Student: The target is Helix-turn-helix type 11 domain-containing protein.
Target sequence: MDLKGNDKRIYSLIGVGIEKAITARHIAQQTNLDKRTVRECVRRLIIKHKIPIIGNRKGNHKGYFIPANHSELMAGIGALEKQIEEEKKRLEVLLEAEV
Starting binder, a nanobody numbered straight along its chain: QVQLQESGGGLVQAGGSLTLSCAVSGLTSSVFVMGWFRQAPGKEREFVAAIDLLVGSTYYTDSVKGRFTISRDNAKNTVFLQMNSLKPEDTAVYYCAAATRPVKEPPNRLGMYKYWGQGTQVTVSS

Predicted complex (target, then binder):
Amino acid sequence: MDLKGNDKRIYSLIGVGIEKAITARHIAQQTNLDKRTVRECVRRLIIKHKIPIIGNRKGNHKGYFIPANHSELMAGIGALEKQIEEEKKRLEVLLEAEV
Amino acid sequence: QVQLQESGGGLVQAGGSLTLSCAVSGLTSSVFVMGWFRQAPGKEREFVAAIDLLVGSTYYTDSVKGRFTISRDNAKNTVFLQMNSLKPEDTAVYYCAAATRPVKEPPNRLGMYKYWGQGTQVTVSS
Repeated sequence: MDLKGNDKRIYSLIGVGIEKAITARHIAQQTNLDKRTVRECVRRLIIKHKIPIIGNRKGNHKGYFIPANHSELMAGIGALEKQIEEEKKRLEVLLEAEV
Repeated sequence: QVQLQESGGGLVQAGGSLTLSCAVSGLTSSVFVMGWFRQAPGKEREFVAAIDLLVGSTYYTDSVKGRFTISRDNAKNTVFLQMNSLKPEDTAVYYCAAATRPVKEPPNRLGMYKYWGQGTQVTVSS
């Protein structure tokens, strides 16, 4: 299904390769949208439209990009798996809490 | 894994029209671009037309612009190539192709496409 509205505008700004990573802030500035709307659109691009967008939070190339090769894809998968495991640890503490 | 099947080829007189179809099956949610290529005897396979399924953009090689139209039917997972004003030089085997990675450039190179159909013959007589 074709991309429409803000999803299409935001997709056009997300480049291929980590060196072209673009932050939510930069996307928000270029589209005149708030960051929450940008993140909602990116989530939809990934989940609904199956576009392999990586969000890099560290280093010199922060922001969203589409992996240019398998190495970038695997690095993004590894970073996401680590983040998920850390969040699971936080959830386990809460599940065992007494109130 | 994606499977492609072309149909609609045949013999037609110059000036005539044909519609090619490409049925797409398998893991269709991973297909981002559909293209048509053709190969005449003794020549290399060449780009004809493509449609980016995410943004709806269409692309054509210069020799077919204004004569050929690529389109799709999302409900049926089918891509079409309407060929009008056919010329003898359009005679070729036509191949449907699918790209499984989003592209940010004109999708006119063979290496961009992972899956290919078996081809359908189009013959244009003078």
Every structure and every verdict on binding here is computed; no laboratory affinity measurement supports any of them.

Student: The first candidate carries S30T, in the binder's CDR1. What does one extra methyl group do there?

Tutor: Predicted affinity is essentially unchanged, so the starting design remains the incumbent. Binder Ser30 has no lasting contact with the target, and Thr30 finds none either. With nothing gained or lost at the interface, a flat result is unsurprising.

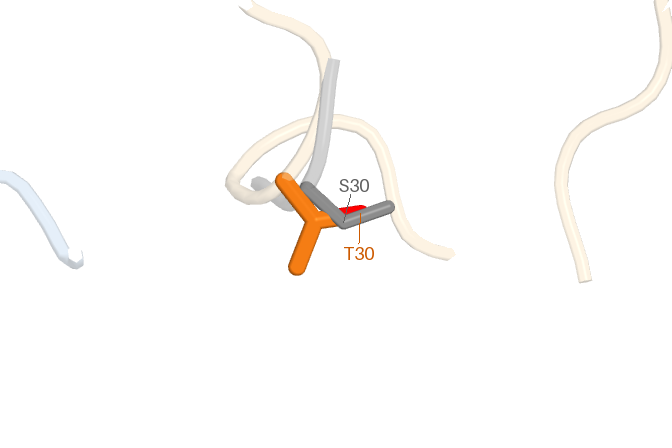
S30T on the binder, with the old side chain in gray and the new one in orange; target residues would be blue, but none is close enough to be drawn. In every panel, a dashed line is a polar contact in that particular model; some don't hold up in repeat predictions, and the text doesn't count them.

Student: Next comes F32Q + L54W, one substitution in CDR1 and one in CDR2. How does that candidate fare?

Tutor: The modelled interface deteriorates sharply, and the incumbent stays. In it, binder Phe32 lies against target Lys50 and Ile51, while binder Leu54 covers target Leu3, Tyr11 and Ile51 and shares a backbone-to-backbone hydrogen bond with Leu3. For the new pair, the model finds no dependable placement. Polar glutamine is probably a poor stand-in for an aromatic ring, and tryptophan may be too bulky for Leu54's place, but the two effects can't be separated.

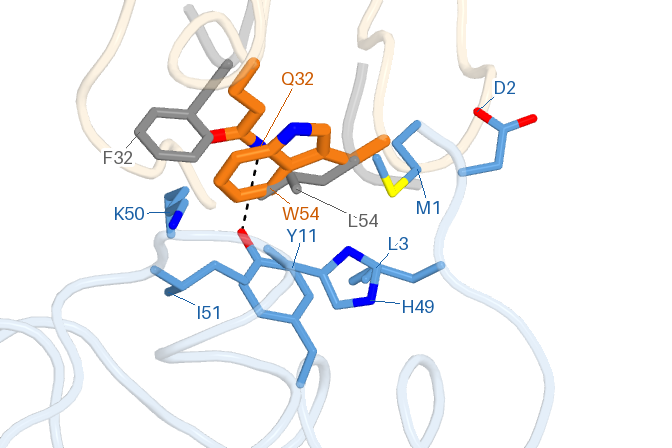
F32Q and L54W on the binder, with target residues Met1, Asp2, Leu3, Tyr11, His49, Lys50 and Ile51.

Student: What about L53Y + V55F, which puts two aromatic rings into CDR2?

Tutor: This pair is predicted to weaken binding, plainly though not drastically, and is set aside. Binder Leu53 only grazes target Met1 and Asp2, whereas binder Val55 sits against target Tyr11. Neither new ring gets a reliable position in the model. Both side chains are much larger than the ones they replace, so crowding is a reasonable guess, with no way to say which ring matters more.

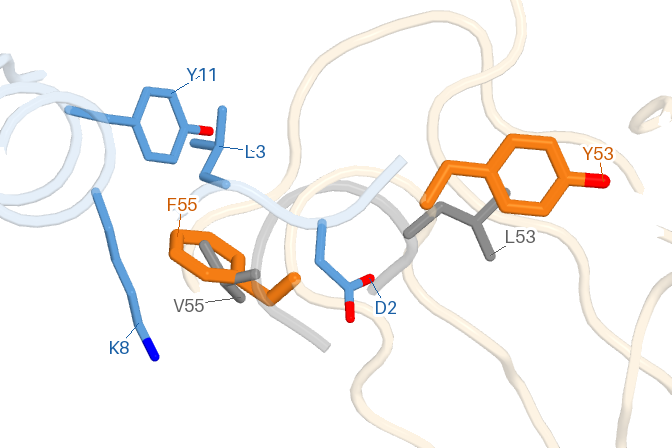
L53Y and V55F on the binder, with target residues Asp2, Leu3, Lys8 and Tyr11.

Student: The next candidate is F32W + K104E, pairing CDR1 with CDR3. Does it hold up?

Tutor: No, there is a large predicted loss, and the incumbent is kept. Binder Lys104 uses its side chain to hydrogen-bond to the backbone of target Tyr11 and Ile14, and it also lies along Tyr11 and Val16. K104E turns a positive charge into a negative one, which may well undo that arrangement. F32W changes the Lys50 and Ile51 contact at the same time, so the blame can't be assigned, and the model offers no trustworthy pose for either residue.

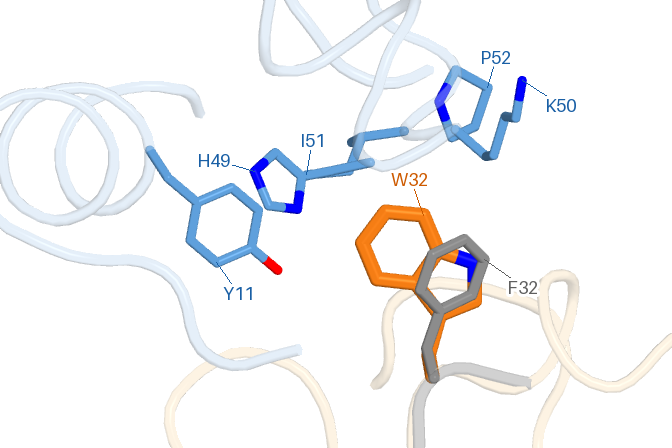
F32W on the binder, laid onto the earlier design's pose, with target residues Tyr11, His49, Lys50, Ile51 and Pro52.

Student: Here is K104L by itself. Can a greasy side chain do the lysine's job?

Tutor: Predicted affinity is far lower, and this time a single substitution is responsible. Leucine could still touch target Tyr11 and Val16, but its side chain cannot form the hydrogen bonds that Lys104 makes to the backbone of Tyr11 and Ile14. That missing polarity is the likeliest reason, although the variant's own pose is too uncertain to inspect. The incumbent stands.

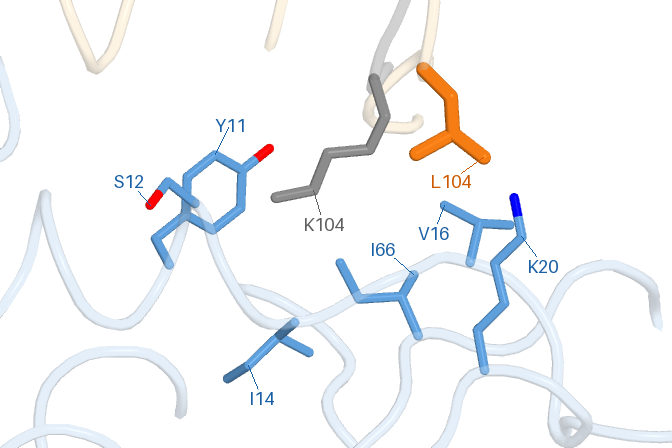
K104L on the binder, laid onto the earlier design's pose, with target residues Tyr11, Ser12, Ile14, Val16, Lys20 and Ile66.

Student: Then V55I + G56D, neighbours in CDR2. Which way does that go?

Tutor: Neither way: the prediction is level with the incumbent, which is retained. Ile55 keeps Val55's contact with target Tyr11 and adds one with target Lys8. Asp56, where Gly56 had only a faint contact, brings a negative charge near the target's negatively charged Asp2. A small gain and a small penalty may cancel, but the pair doesn't let us check.

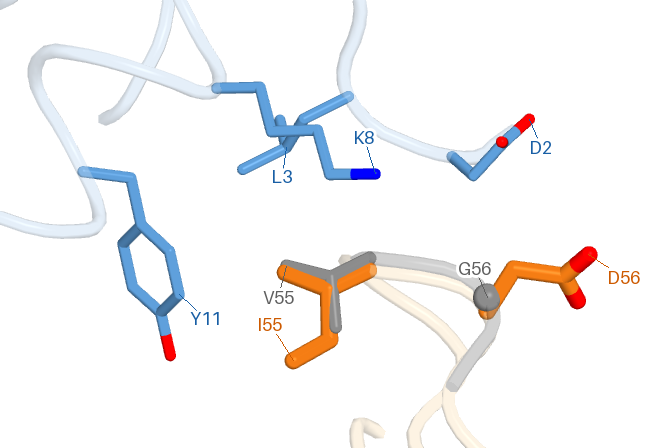
V55I and G56D on the binder, with target residues Asp2, Leu3, Lys8 and Tyr11.

Student: S29T + F32P changes CDR1 twice. What is the verdict?

Tutor: The modelled interface is far worse, so nothing is carried forward. Binder Ser29 has only a marginal contact with target Lys50, while Phe32 rests on Lys50 and Ile51. Proline has no aromatic ring to cover that patch, which may be the larger problem. Still, the substitutions arrive together, and neither new residue is placed with any certainty.

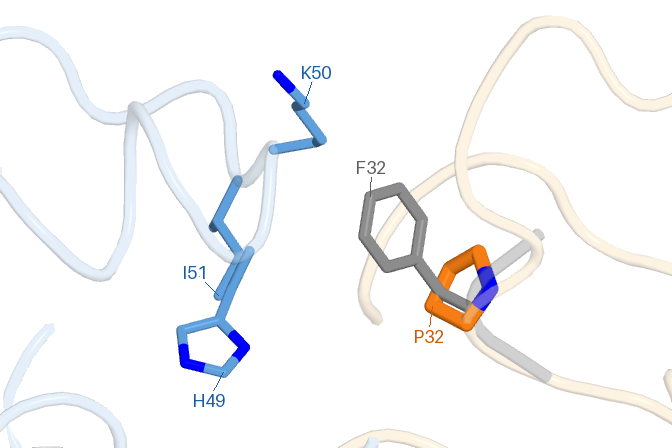
F32P on the binder, with target residues His49, Lys50 and Ile51.

Student: R101I removes a positive charge from CDR3. Does the target notice?

Tutor: Hardly; predicted affinity holds steady and the incumbent remains. Binder Arg101 lightly touches target Val16. Ile101 swaps that for equally light touches on target Ile66, Pro67 and Ala68. One marginal set of contacts replaces another, which fits the lack of change.

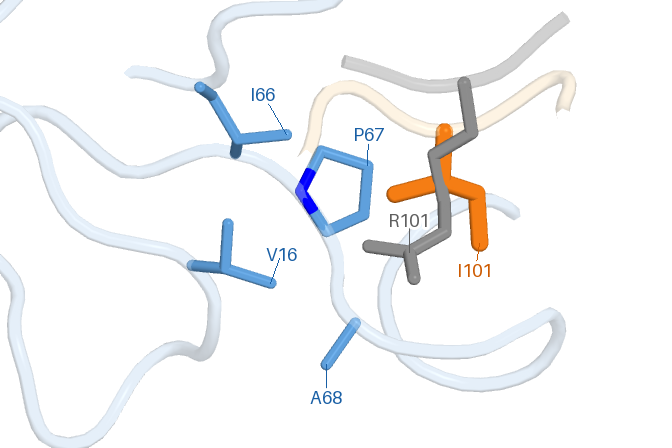
R101I on the binder, with target residues Val16, Ile66, Pro67 and Ala68.

Student: F32L + L54Q returns to the CDR1 and CDR2 pair. Is leucine an acceptable substitute for phenylalanine?

Tutor: Not in this company: the candidate is predicted to bind far more weakly, and it is dropped. Leu32 is nonpolar but lacks the ring that lies over target Lys50 and Ile51. Gln54 brings a polar group to a spot where Leu54 meets target Leu3, Tyr11 and Ile51. Either could be harmful, and the model gives no clear pose to help decide.

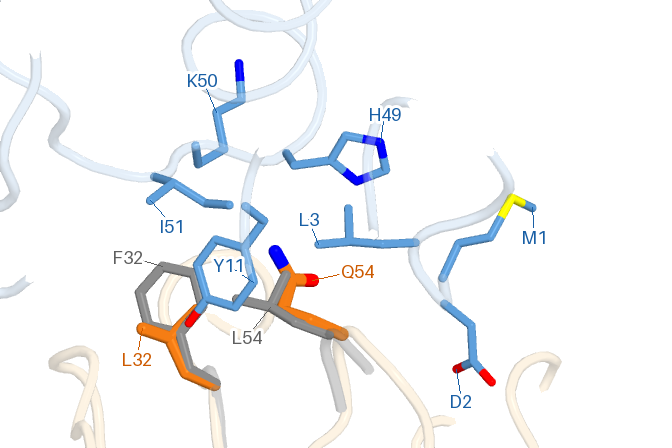
F32L and L54Q on the binder, laid onto the earlier design's pose, with target residues Met1, Asp2, Leu3, Tyr11, His49, Lys50 and Ile51.

Student: Now S29T + S30T, two neighbouring serines in CDR1 both becoming threonine. Does the pair do anything?

Tutor: It is predicted to strengthen binding, and it becomes the new incumbent. Thr30 now lies against target Lys50, while residue 29 gives up its marginal contact with that same lysine. S30T alone changes nothing, so the gain needs S29T, either by itself or in combination. Threonine's slightly larger side chain may help fill the space near Lys50, but that is only a modest explanation.

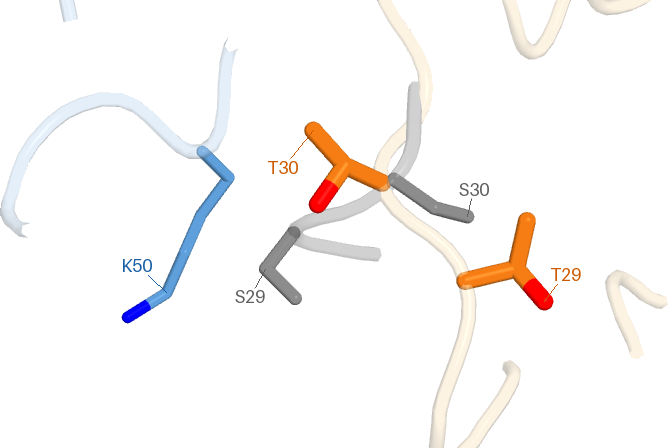
S29T and S30T on the binder, with target residue Lys50.

Student: On that design, L54P puts a proline in CDR2. What happens?

Tutor: Predicted affinity is higher, and this single substitution gives us another incumbent. Pro54 keeps the backbone-to-backbone hydrogen bond with target Leu3 and the contacts with Leu3 and Tyr11, trading Ile51 for target Met1. Around it, binder Phe32 also reaches Met1 while leaving Lys50, the backbone of binder Val55 hydrogen-bonds to target Lys8, and the side chain of binder Arg72 does so to the backbone of Met1. Thr30's contact with Lys50 loosens. A compact, nonpolar residue seems to suit this spot beside Met1.

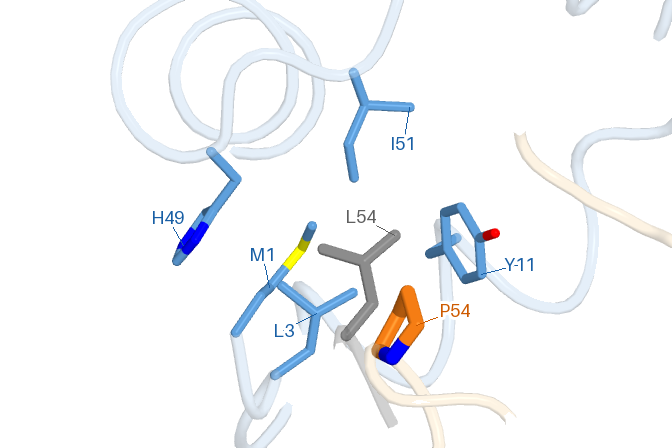
L54P on the binder, with target residues Met1, Leu3, Tyr11, His49 and Ile51.

Student: F32S + L53Y comes next. Can the improved loop tolerate it?

Tutor: The prediction drops steeply, and the incumbent is unchanged. Phe32 now covers target Met1 and Ile51, a job for which serine is small and polar. Tyr53 replaces a leucine that only skims Met1 and Asp2. The loss of the ring is a plausible cause, but L53Y may contribute, and neither residue settles into a believable pose.

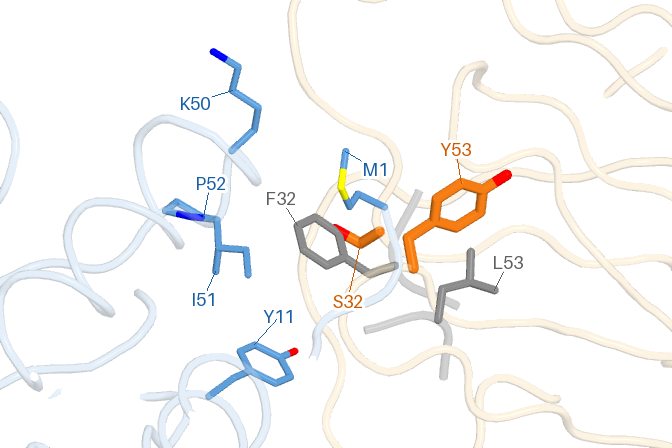
F32S and L53Y on the binder, with target residues Met1, Tyr11, Lys50, Ile51 and Pro52.

Student: T30Q lengthens a CDR1 side chain and adds an amide. Is that useful?

Tutor: By these predictions it is neutral, so the incumbent stays. Thr30 lightly touches target Met1, His49 and Lys50. Gln30 makes fuller contact with Met1, and its side chain hydrogen-bonds to the backbone of His49. On paper that looks like progress, yet predicted affinity doesn't move, and the contacts don't tell us why.

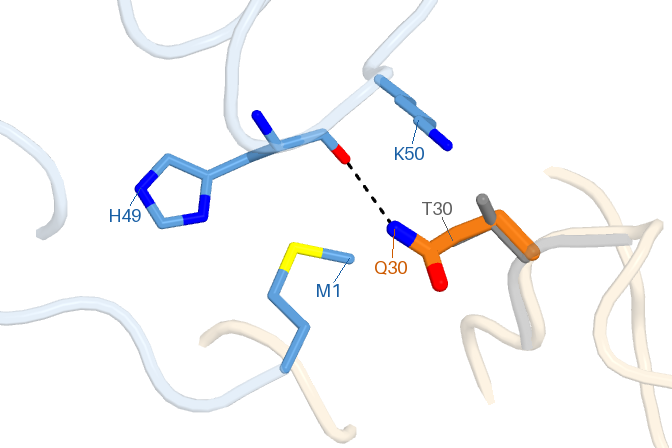
T30Q on the binder, with target residues Met1, His49 and Lys50.

Student: What about T30L + P102L, one leucine in CDR1 and another in CDR3?

Tutor: There is a large predicted loss, and the candidate is rejected. Leu30 has no lasting contact at all. Binder Pro102 sits on target Pro52 and Ile66; Leu102 keeps Ile66 but exchanges Pro52 for Tyr11. Binder Val55 even gains a contact with target Lys8. Losing Pro52 may matter, but the visible changes look too small for so large a fall.

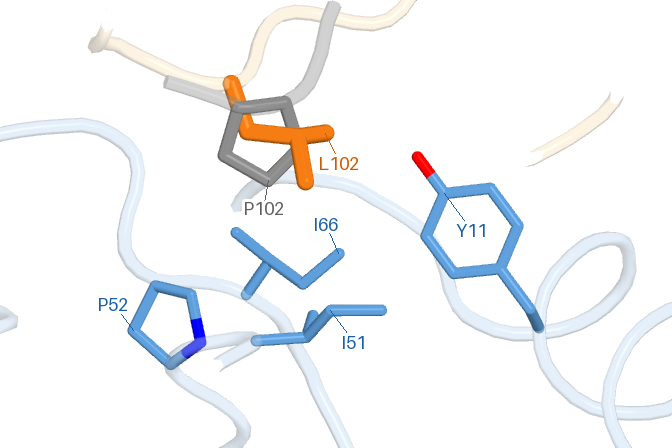
P102L on the binder, with target residues Tyr11, Ile51, Pro52 and Ile66.

Student: D52G + R101G strips two charged side chains, one from CDR2 and one from CDR3. Does either matter?

Tutor: Together they do: the modelled interface is far poorer, and the incumbent is kept. That is striking, because binder Asp52 only brushes target Tyr11 and binder Arg101 only brushes target Ala68. R101I was harmless earlier, which hints at D52G, but glycine is not isoleucine, so the question stays open. The model's uncertain pose doesn't explain the drop.

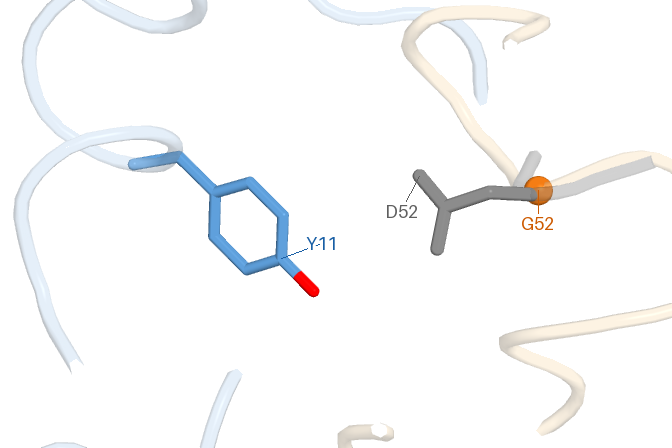
D52G on the binder, laid onto the earlier design's pose, with target residue Tyr11.

Student: K104Q keeps a polar group at 104 but drops the charge. Is that enough?

Tutor: No, it is predicted to weaken binding, though less severely than K104L, and it is not adopted. Gln104 still touches target Val16 but loses Tyr11 and both side-chain hydrogen bonds to the backbone of Tyr11 and Ile14. Glutamine is shorter and uncharged, which may be why it falls short. Phe32 also loses Met1, and Pro102 loses Pro52. A new hydrogen bond from Arg101's side chain to the backbone of target Ala68 evidently doesn't compensate.

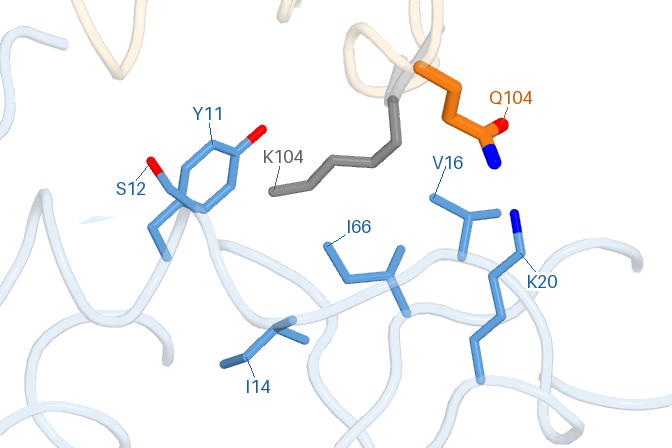
K104Q on the binder, with target residues Tyr11, Ser12, Ile14, Val16, Lys20 and Ile66.

Student: Then V55M + G111E, in CDR2 and CDR3. How do they do?

Tutor: The modelled interface improves, and the pair becomes the incumbent. Met55 retains the backbone hydrogen bond to target Lys8 and the contact with Tyr11, and its longer side chain also lies against Lys8 and target Ser12. Glu111, like Gly111, has no steady contact with the target. The extra reach of methionine is the visible candidate for the gain, but G111E is never tested separately, so its share is unknown.

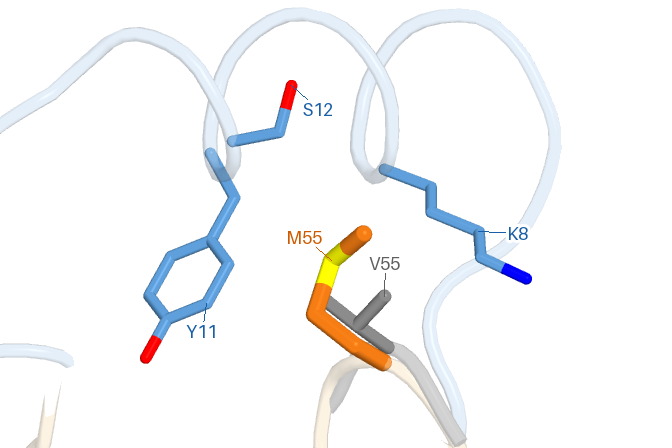
V55M on the binder, with target residues Lys8, Tyr11 and Ser12.

Student: F32Y + P54I looks conservative: an aromatic for an aromatic, a nonpolar for a nonpolar. Is it?

Tutor: Not to the model, which predicts far lower affinity; the incumbent holds. Tyr32 merely skims target Lys50, Ile51 and Pro52, losing the firm contact with Met1 and Ile51. Ile54 keeps the backbone bond with Leu3 and the contact with Tyr11, but not Met1. Nearby, Met55 loses Ser12, and Arg72 loses its hydrogen bond to Met1's backbone and its close contact with Asp2. Tyrosine's added polar group may be unwelcome, though P54I could be equally at fault.

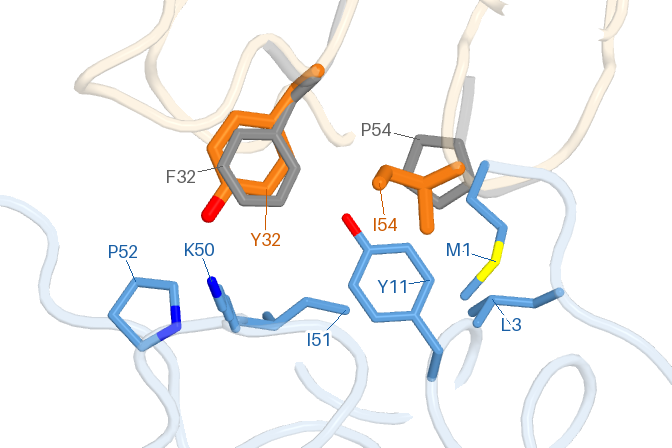
F32Y and P54I on the binder, with target residues Met1, Leu3, Tyr11, Lys50, Ile51 and Pro52.

Student: And L53A + P102V, trimming CDR2 and altering CDR3?

Tutor: Predicted affinity is lower, a plain loss, and the incumbent survives. Ala53 grazes target Met1 and Asp2 just as Leu53 does. Val102 keeps target Ile66 but loses Pro52, and binder Arg72 loses its salt bridge with target Asp2. Losing that pairing of opposite charges could account for much of the drop, but which substitution disturbs it is unclear.

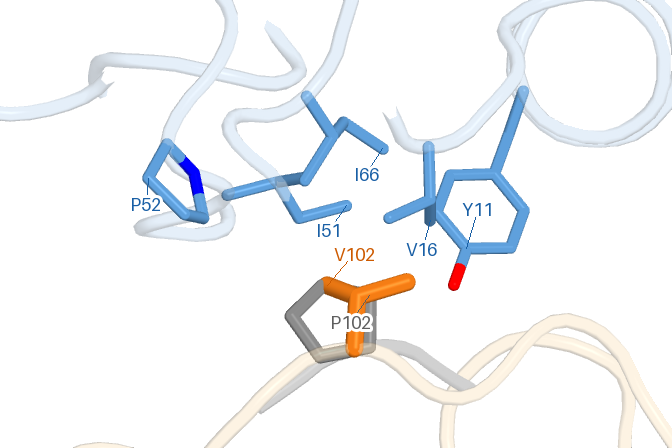
P102V on the binder, with target residues Tyr11, Val16, Ile51, Pro52 and Ile66.

Student: So which design finishes on top, and how far has it come?

Tutor: The one that gained V55M + G111E. It carries S29T, S30T, L54P, V55M and G111E, and its predicted affinity is far higher than the starting design's.
Final binder: QVQLQESGGGLVQAGGSLTLSCAVSGLTTTVFVMGWFRQAPGKEREFVAAIDLPMGSTYYTDSVKGRFTISRDNAKNTVFLQMNSLKPEDTAVYYCAAATRPVKEPPNRLEMYKYWGQGTQVTVSS

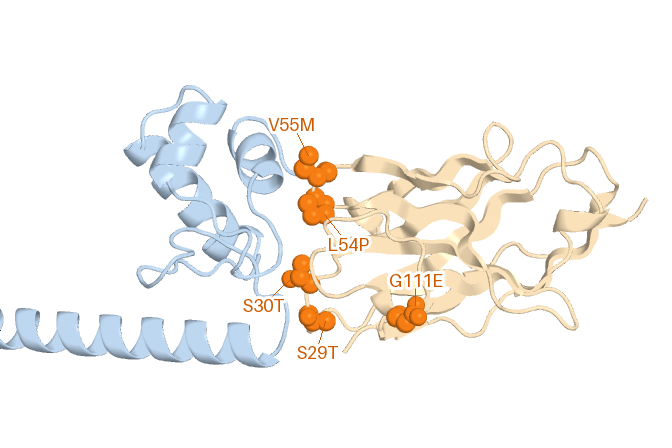
The whole final complex, target in pale blue and binder in pale orange, with the side chains that differ from the start as orange spheres.

Student: What, then, does this target want from a binder?

Tutor: The predictions favor a lysine at 104 most clearly. Its side chain hydrogen-bonds to the backbone of target Tyr11 and Ile14, and leucine or glutamine alone each costs predicted affinity; glutamate also fares badly, though alongside F32W.

At 32, keep phenylalanine against target Met1 and Ile51. Glutamine, tryptophan, proline, leucine, serine and tyrosine all come with large predicted losses, but always beside another substitution, so the case is strong rather than proven.

At 54, compact proline is favored beside target Met1, Leu3 and Tyr11. Tryptophan, glutamine and isoleucine appear only in losing pairs. At 55, a flexible, nonpolar side chain such as methionine looks promising against target Lys8, Tyr11 and Ser12, with G111E's part unresolved; bulky phenylalanine is a risk.

Proline at 102 is worth keeping for target Pro52 and Ile66, since leucine and valine both lose Pro52 in weaker candidates. Preserve Arg72 too: its positive charge pairs with target Asp2, although no candidate replaces it directly.

The edges are subtler. Threonines at 29 and 30 are favored together, and position 30 also accepts glutamine. Position 101 tolerates isoleucine, but removing the side chains at 52 and 101 together is best avoided. And a new contact is no guarantee: T30Q adds some without any predicted gain.